The target is an ACT domain-containing protein from the Terrabacteria group.

Target sequence: MIRQLSVFVENQPGSIMRVTSALTEAQINIRAISSFDAPEFAILRLVVDKPEEAKDALTTKGFVVRLQDVISVELKDEQGSLNKMLKVLADNGNGINYIYSFVIRGEKAPVMVFHTDRFEEAESALQKAGIKMIEEKDL

Starting nanobody, numbered sequentially along the chain: QLQLVESGGGLVQAGGSMRLSCAASGFGLGFQMGWHRQAPGKQRELVAKITNLFTKYDDSVKGRFTISRDNTKNTVYLQMNSLKVEDTAVYYCAAIVFTDPGFETYWGQGTQVTVSS

A model of the two together, with the target as the first chain:
Amino acid sequence: MIRQLSVFVENQPGSIMRVTSALTEAQINIRAISSFDAPEFAILRLVVDKPEEAKDALTTKGFVVRLQDVISVELKDEQGSLNKMLKVLADNGNGINYIYSFVIRGEKAPVMVFHTDRFEEAESALQKAGIKMIEEKDL
Amino acid sequence: QLQLVESGGGLVQAGGSMRLSCAASGFGLGFQMGWHRQAPGKQRELVAKITNLFTKYDDSVKGRFTISRDNTKNTVYLQMNSLKVEDTAVYYCAAIVFTDPGFETYWGQGTQVTVSS
């Protein structure tokens, strides 16, 4: 598993930029970003190279931020790789609450980041299927 | 699991003052706390909200109402001064909290504020 930042932001112009500016000042590299939009606010989800330092930097600036555990896997660069991963989770009875992707610099295969229920069971099922897990050291 | 309990409502004369309190239990205070109100026959409207970064007030209450929070008591307050008859409403505390996988909004039961002329 890796730790994702979840940052509460107001739905106003520049809100995301203020978060990314704070991370830039702290010399934190953003690997992936996804936003969930609700009426009056958004949740900004980020995968970064230094999650604890990023949380501390954002908290010092007054942002509301949480670290949340998510699963990250590398998929083979071939047709149907995502569907194979999703089938493993479905066969294990795991739901996906959200999913997004990024590419590690210098790599061509997508890295999937997702949140599910029963993390240990989901990780075990993916590992038994031979799916490559991504750890924080790989970011 | 988060519960919000409002207190401090009641009857007050116009021009008077009143302080509402909202005590949170469970997860503690949410990352956004707020007060909304609903007058008879009207939709619920935002009165004030507070985060670590900002406060925001409805124009009708600016300069008269002050929202604040005490993290050690897990309590948010609404100080209402220079009360007007049109401030008469049920006042609801609201909290937005991070949950896994996202967030939820929790509401209190409401407390009646009645401003008499």

Nothing here is measured in a laboratory: the structures are predicted, and each outcome is judged by how the modelled interface scores.

The first variant makes two substitutions in the binder, F31L in CDR1 and D100H in CDR3, and ranks worse than the starting design. Originally, Phe31 rests against target Phe8 and Val64, while Asp100 hydrogen-bonds to target His115. The variant cannot be placed reliably on the target, so its contacts are unknown and either change could be responsible. The starting design remains the incumbent, the best design so far, on which the next variant is built.

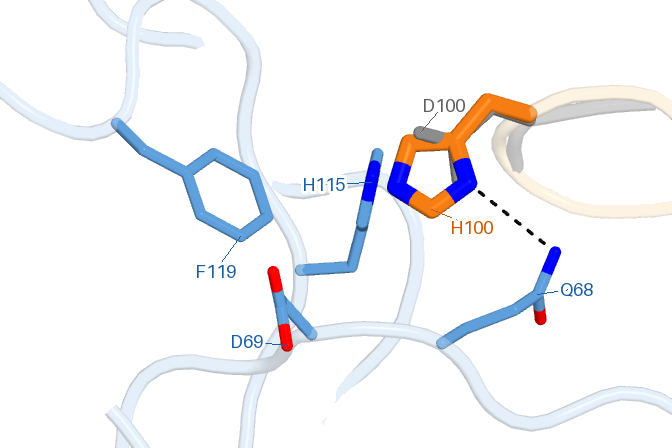
D100H near target Gln68, Asp69, His115 and Phe119, with the old side chain in gray, the new one in orange and the target's residues in blue. Each close-up shows one of several predicted models, with close polar atoms joined by dashes; some don't hold up in repeat predictions, and the text doesn't count them.

With P101L in CDR3, predicted affinity is lower. Binder Pro101 lies against target Asn97, Tyr98 and His115, and its backbone hydrogen-bonds to target Arg45. No dependable pose emerges with leucine. Proline's ring restricts the backbone, so a longer, more flexible residue may fit this spot poorly or let the loop lose its shape.

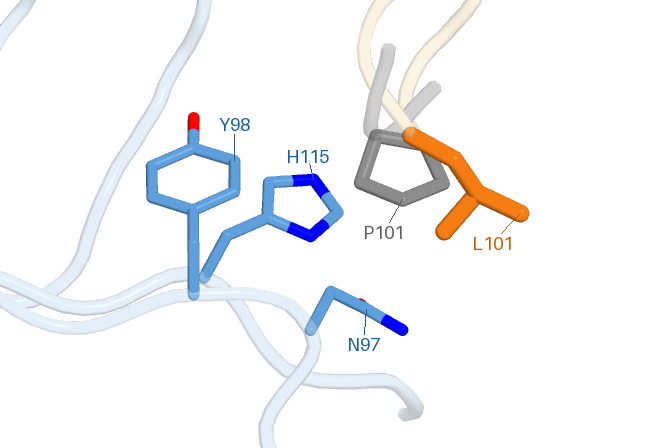
P101L beside target Asn97, Tyr98 and His115.

Pairing P101H with its neighbor G102Y is computed to be unfavorable, and the binding mode becomes uncertain. The proline ring is again removed, while Gly102, which only grazes target Arg45, gains a bulky side chain. Proline followed by glycine often forms a tight turn, which these replacements may disrupt, though their effects cannot be separated.

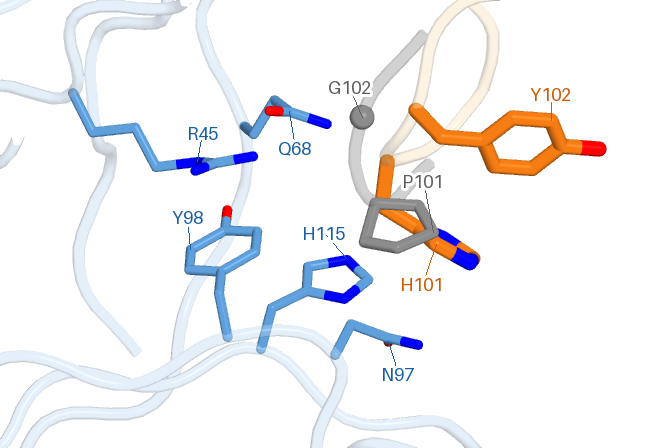
P101H and G102Y with target Arg45, Gln68, Asn97, Tyr98 and His115.

The variant carrying F54R in CDR2 and T99E in CDR3 underperforms in silico. In the incumbent, Phe54 leans on target Glu10, and the backbone of Thr99 hydrogen-bonds to target Gln68. Arginine might seem a natural partner for the target's glutamate, but no trustworthy pose supports that pairing, and the loss could come from either substitution.

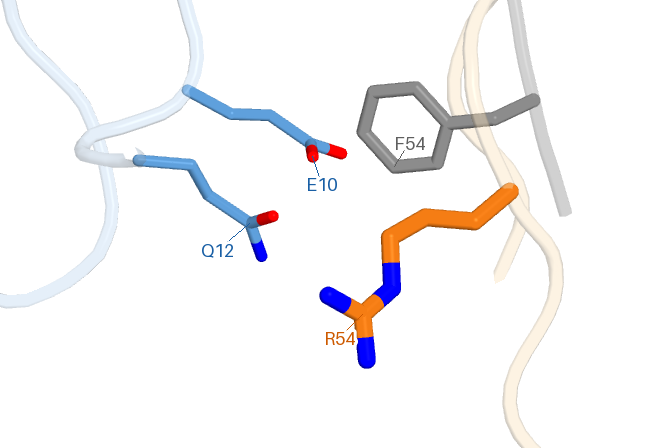
F54R next to target Glu10 and Gln12.

Combining F31L with T51L in CDR2 gives a design that is inferior by the score. Binder Phe31 gives up the ring that meets target Phe8 and Val64, and Thr51, at the fringe of target Phe8, becomes larger and nonpolar. The new contacts cannot be read with confidence. Both variants containing F31L fall behind, which casts suspicion on it without isolating it.

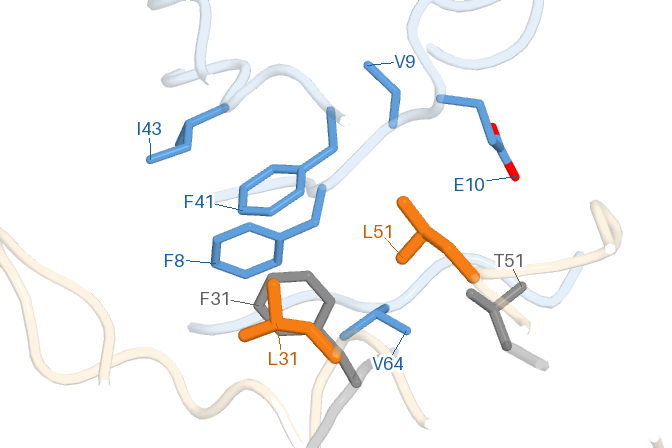
F31L and T51L among target Phe8, Val9, Glu10, Phe41, Ile43 and Val64.

N52Y, alone in CDR2, ranks worse. Binder Asn52 makes only glancing contact with target Gly62 and Val64, and the tyrosine variant has no well-defined placement. There may be too little room for an aromatic ring beside this target loop: a lightly engaged position does not necessarily face an empty pocket.

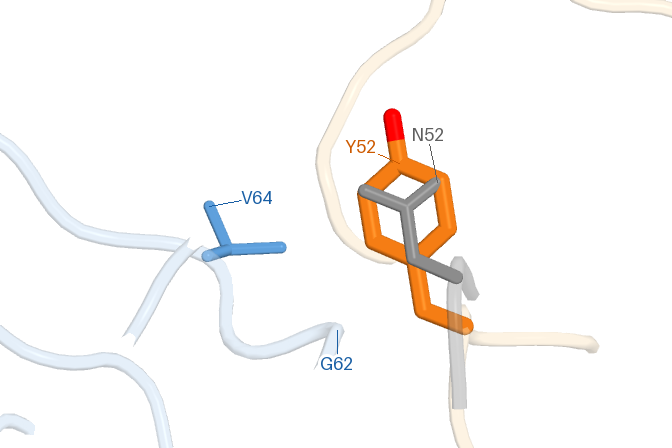
N52Y alongside target Gly62 and Val64.

With F98P in CDR3, predicted affinity is much higher. Binder Phe98 contacts target Ser6, Val7, Phe8, Ile43, Val64 and Arg66, and makes a backbone hydrogen bond to that arginine. Proline keeps only the packing against target Phe8 and Arg66. The gains appear in the other loops, where binder Phe31 now reaches target Val9 and Glu10, and binder Thr51 hydrogen-bonds to the same glutamate. A plausible reading is that a compact, rigid residue shapes CDR3 so that CDR1 and CDR2 can settle more closely. A residue's own contacts can therefore be a poor guide to its value. This variant becomes the incumbent.

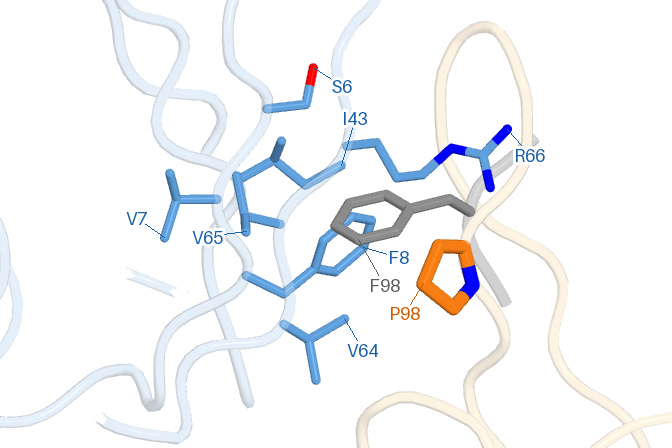
F98P with target Ser6, Val7, Phe8, Ile43, Val64, Val65 and Arg66.

Introducing T51P and P98I together is computed to be strongly unfavorable. Binder Pro51 still touches target Glu10 but has no hydroxyl with which to hydrogen-bond. Ile98 recovers some of the former phenylalanine's interactions, namely packing with target Ser6 and Val7 and the backbone bond to target Arg66. The binder shifts, however, and its Phe31 leaves target Phe8, Val9 and Glu10, while its Gln32 and Ile96 move against target Phe8. Displacing Phe31 may be costly, though neither substitution can be singled out as the cause.

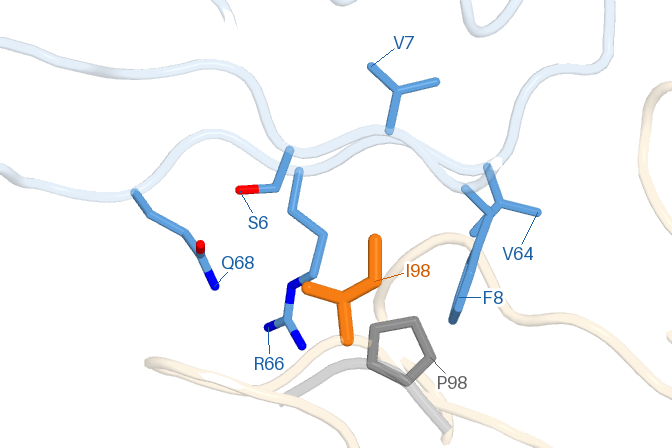
P98I amid target Ser6, Val7, Phe8, Val64, Arg66 and Gln68.

F103L in CDR3 ranks far worse than the incumbent. Binder Phe103 sits among the aromatic rings of target Phe8, Phe36 and Phe41, whereas leucine reaches only the last of these. Elsewhere, binder Lys49 loses its hydrogen bond to the backbone of target Glu40, Ile96 leaves target Phe41, and Pro98 leaves target Arg66. New contacts from binder Pro98 to target Phe41 and from binder Asp100 to target Ser6 do not compensate. This patch seems to call for a broad, flat ring as well as hydrophobicity.

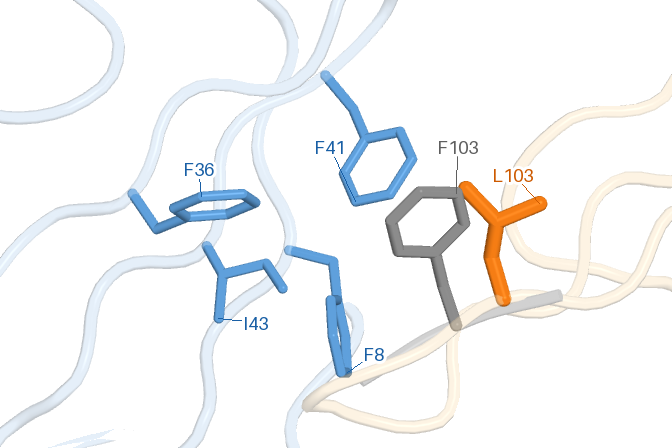
F103L facing target Phe8, Phe36, Phe41 and Ile43.

A variant with T99E and F103R, both in CDR3, is far inferior by the score. Arg103 finds no stable partner in place of the aromatic cluster. Position 99 trades its backbone bond with target Gln68 for packing against target Phe8 and a salt bridge to target Arg66. The binder also moves, gaining backbone bonds from its Phe27 and Leu29 to that arginine. Its Asn52 switches from the backbone of target Gly62 to that of Phe8, its Phe31 leaves target Val64, and its Lys49 releases target Glu40. The new polar interactions probably cannot repay the lost aromatic packing, although T99E may contribute to the decline.

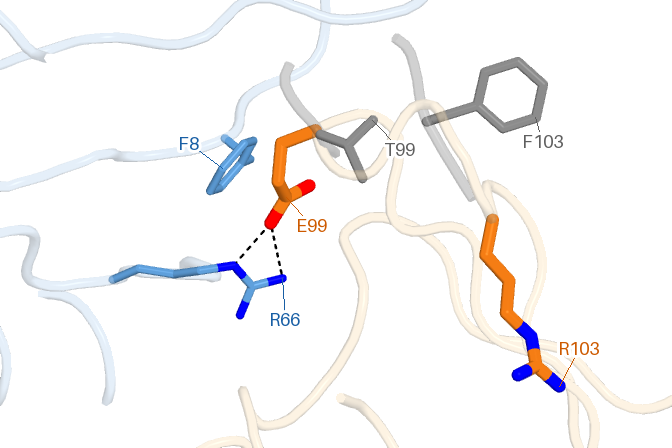
T99E and F103R near target Phe8 and Arg66, with the old binder superimposed on the new pose.

Predicted affinity is much lower with F31M. The incumbent's Phe31 spans target Phe8, Val9, Glu10, Phe41 and Val64, and methionine no longer reaches Val9 or Glu10. The hydrogen bonds from binder Lys49 and Thr51 disappear too, as does the contact of Pro98 with target Arg66, while binder Asp100 gains a bond to target Gln68. A flexible chain apparently cannot brace the surrounding interface as the rigid ring does.

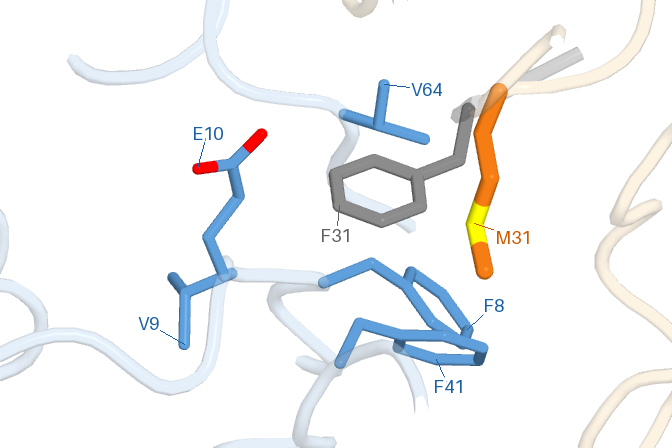
F31M surrounded by target Phe8, Val9, Glu10, Phe41 and Val64.

L53T in CDR2 underperforms in silico by a wide margin. Leucine covers the target loop at Gly62 and Phe63, whereas threonine hydrogen-bonds to target Glu10, and binder Phe31 loses contact with that glutamate. Polar groups must shed water before they can pair, so the new bond is probably worth less than the nonpolar packing it replaces.

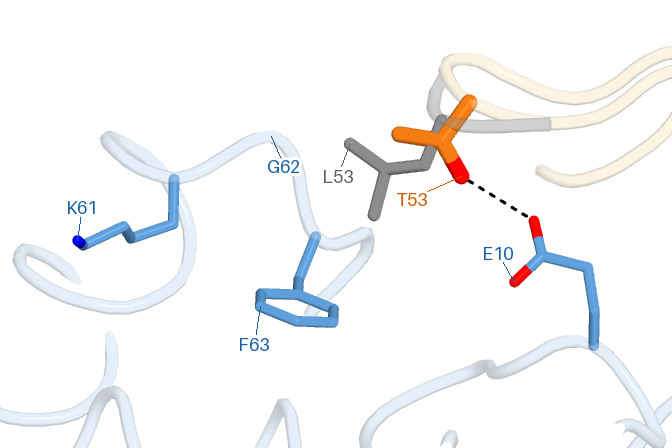
L53T with target Glu10, Lys61, Gly62 and Phe63.

The single substitution T51H is computed to be highly unfavorable. In the incumbent, Thr51 fits against target Glu10 and hydrogen-bonds to it. Histidine can also donate a hydrogen bond, but this variant yields no reliable complex. Its ring may be too large, or may hold the donor at an unsuitable distance.

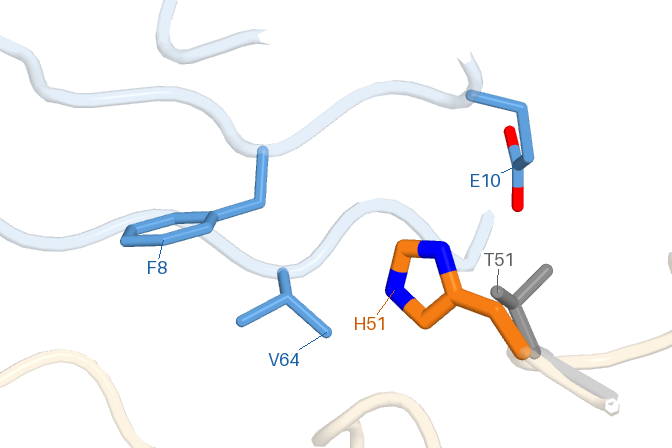
T51H near target Phe8, Glu10 and Val64, with the variant overlaid on the earlier design's pose.

Together, G30I in CDR1 and D100P in CDR3 outperform the incumbent in silico. Binder Gly30 has no consistent partner, and isoleucine only brushes target Val64, but the adjacent binder Leu29 now packs against that valine. Pro100 lies against target Arg66, giving up the aspartate's hydrogen bond to target His115, and the backbone bond from binder Thr99 to target Gln68 also goes. Added nonpolar contact in CDR1, a stiffer CDR3, or both could explain the gain. Both substitutions are carried forward in the new incumbent.

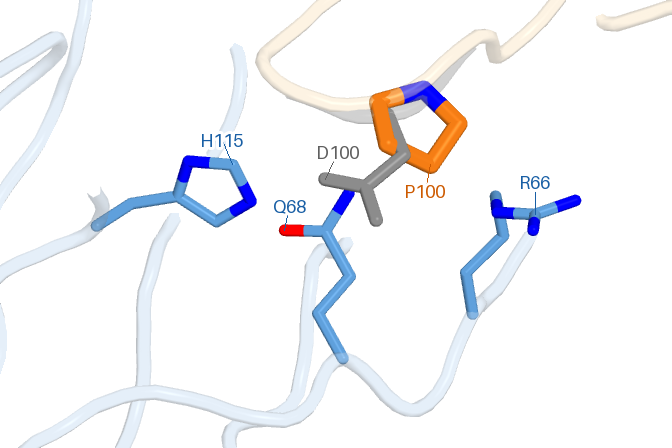
D100P beside target Arg66, Gln68 and His115.

On this background, F31Q ranks far worse. Binder Phe31 contacts target Phe8, Val9, Phe41 and Val64, all nonpolar, and with glutamine the binder's position is unresolved. An amide is likely a poor match for such neighbors. Since methionine also fares badly here, the ring's shape appears to matter along with its nonpolar character.

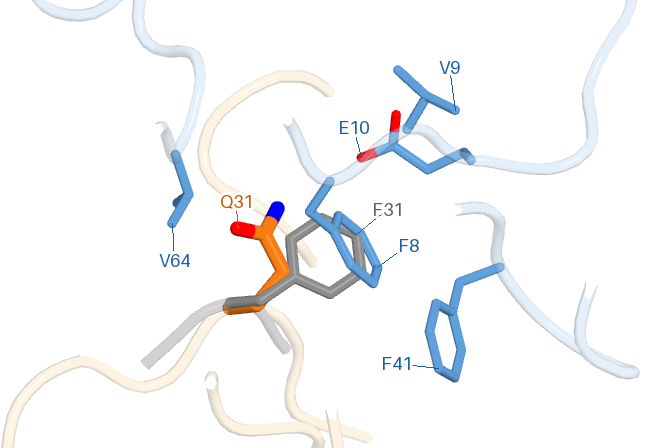
F31Q among target Phe8, Val9, Glu10, Phe41 and Val64.

F103L, now made in the incumbent carrying Ile30 and Pro100, gives lower predicted affinity. This time leucine retains target Phe8 and Phe41 and adds Ile43, but it still misses Phe36. Binder Leu29 gains contact with target Arg66, and Pro101 with target Tyr98, while Lys49 again loses its bond to target Glu40 and Ile96 its contact with target Phe41. The retained packing may explain why the penalty is milder than before. The cost of a substitution can depend on the rest of the binder.

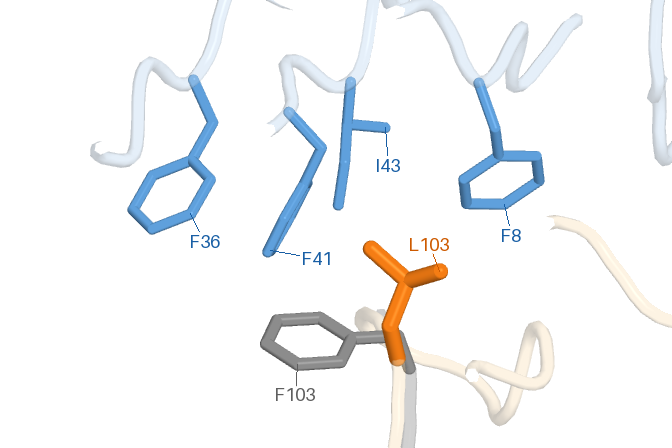
F103L against target Phe8, Phe36, Phe41 and Ile43.

The best design overall carries G30I, F98P and D100P, and it ranks far better than the start, with a confidently predicted interface.

Final sequence: QLQLVESGGGLVQAGGSMRLSCAASGFGLIFQMGWHRQAPGKQRELVAKITNLFTKYDDSVKGRFTISRDNTKNTVYLQMNSLKVEDTAVYYCAAIVPTPPGFETYWGQGTQVTVSS

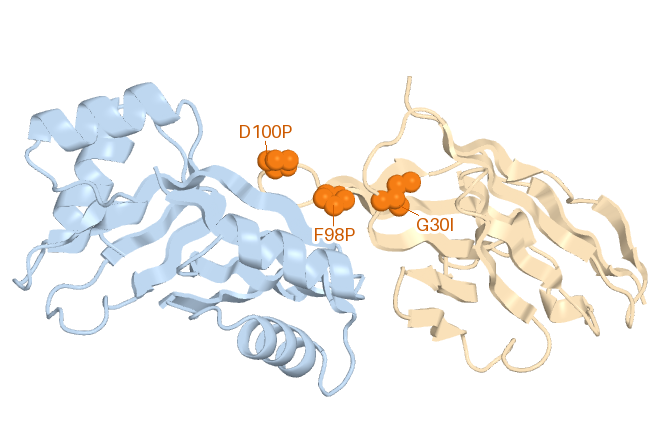
The whole final complex, with the target in pale blue, the binder in pale orange and the side chains changed by G30I, F98P and D100P as orange spheres.

Against this target, the predictions favor aromatic rings at binder positions 31 and 103. Both phenylalanines meet target Phe8 and Phe41, with binder Phe31 extending to target Val9 and Val64, and binder Phe103 to target Phe36. Aliphatic side chains complete the nonpolar surface: binder Leu29 on target Val64, Leu53 on target Gly62 and Phe63, and Ile96 on target Phe41.

The favored polar contacts are a small hydroxyl-bearing residue at binder position 51 for target Glu10, and hydrogen bonds from binder Lys49 and Asn52 to the target backbone at Glu40 and Gly62. Binder Phe54 rests nearby on target Glu10 and Gln12, though its contribution is not isolated. In CDR3, the predictions favor compact, rigid residues: Pro98 against target Phe8 and Arg66, and Pro101 against target Asn97 and His115, with its backbone bonded to target Arg45. Binder Pro100, on target Arg66, is supported only as a pair with binder Ile30.

The predictions argue against flexible or polar replacements for binder Phe31 and Phe103, extra bulk at positions 51, 52 and 98, removal of Pro101, and trading the packing of Leu53 for a hydrogen bond. They favor a binder whose three loops fit the target together, even when an individual residue makes fewer contacts.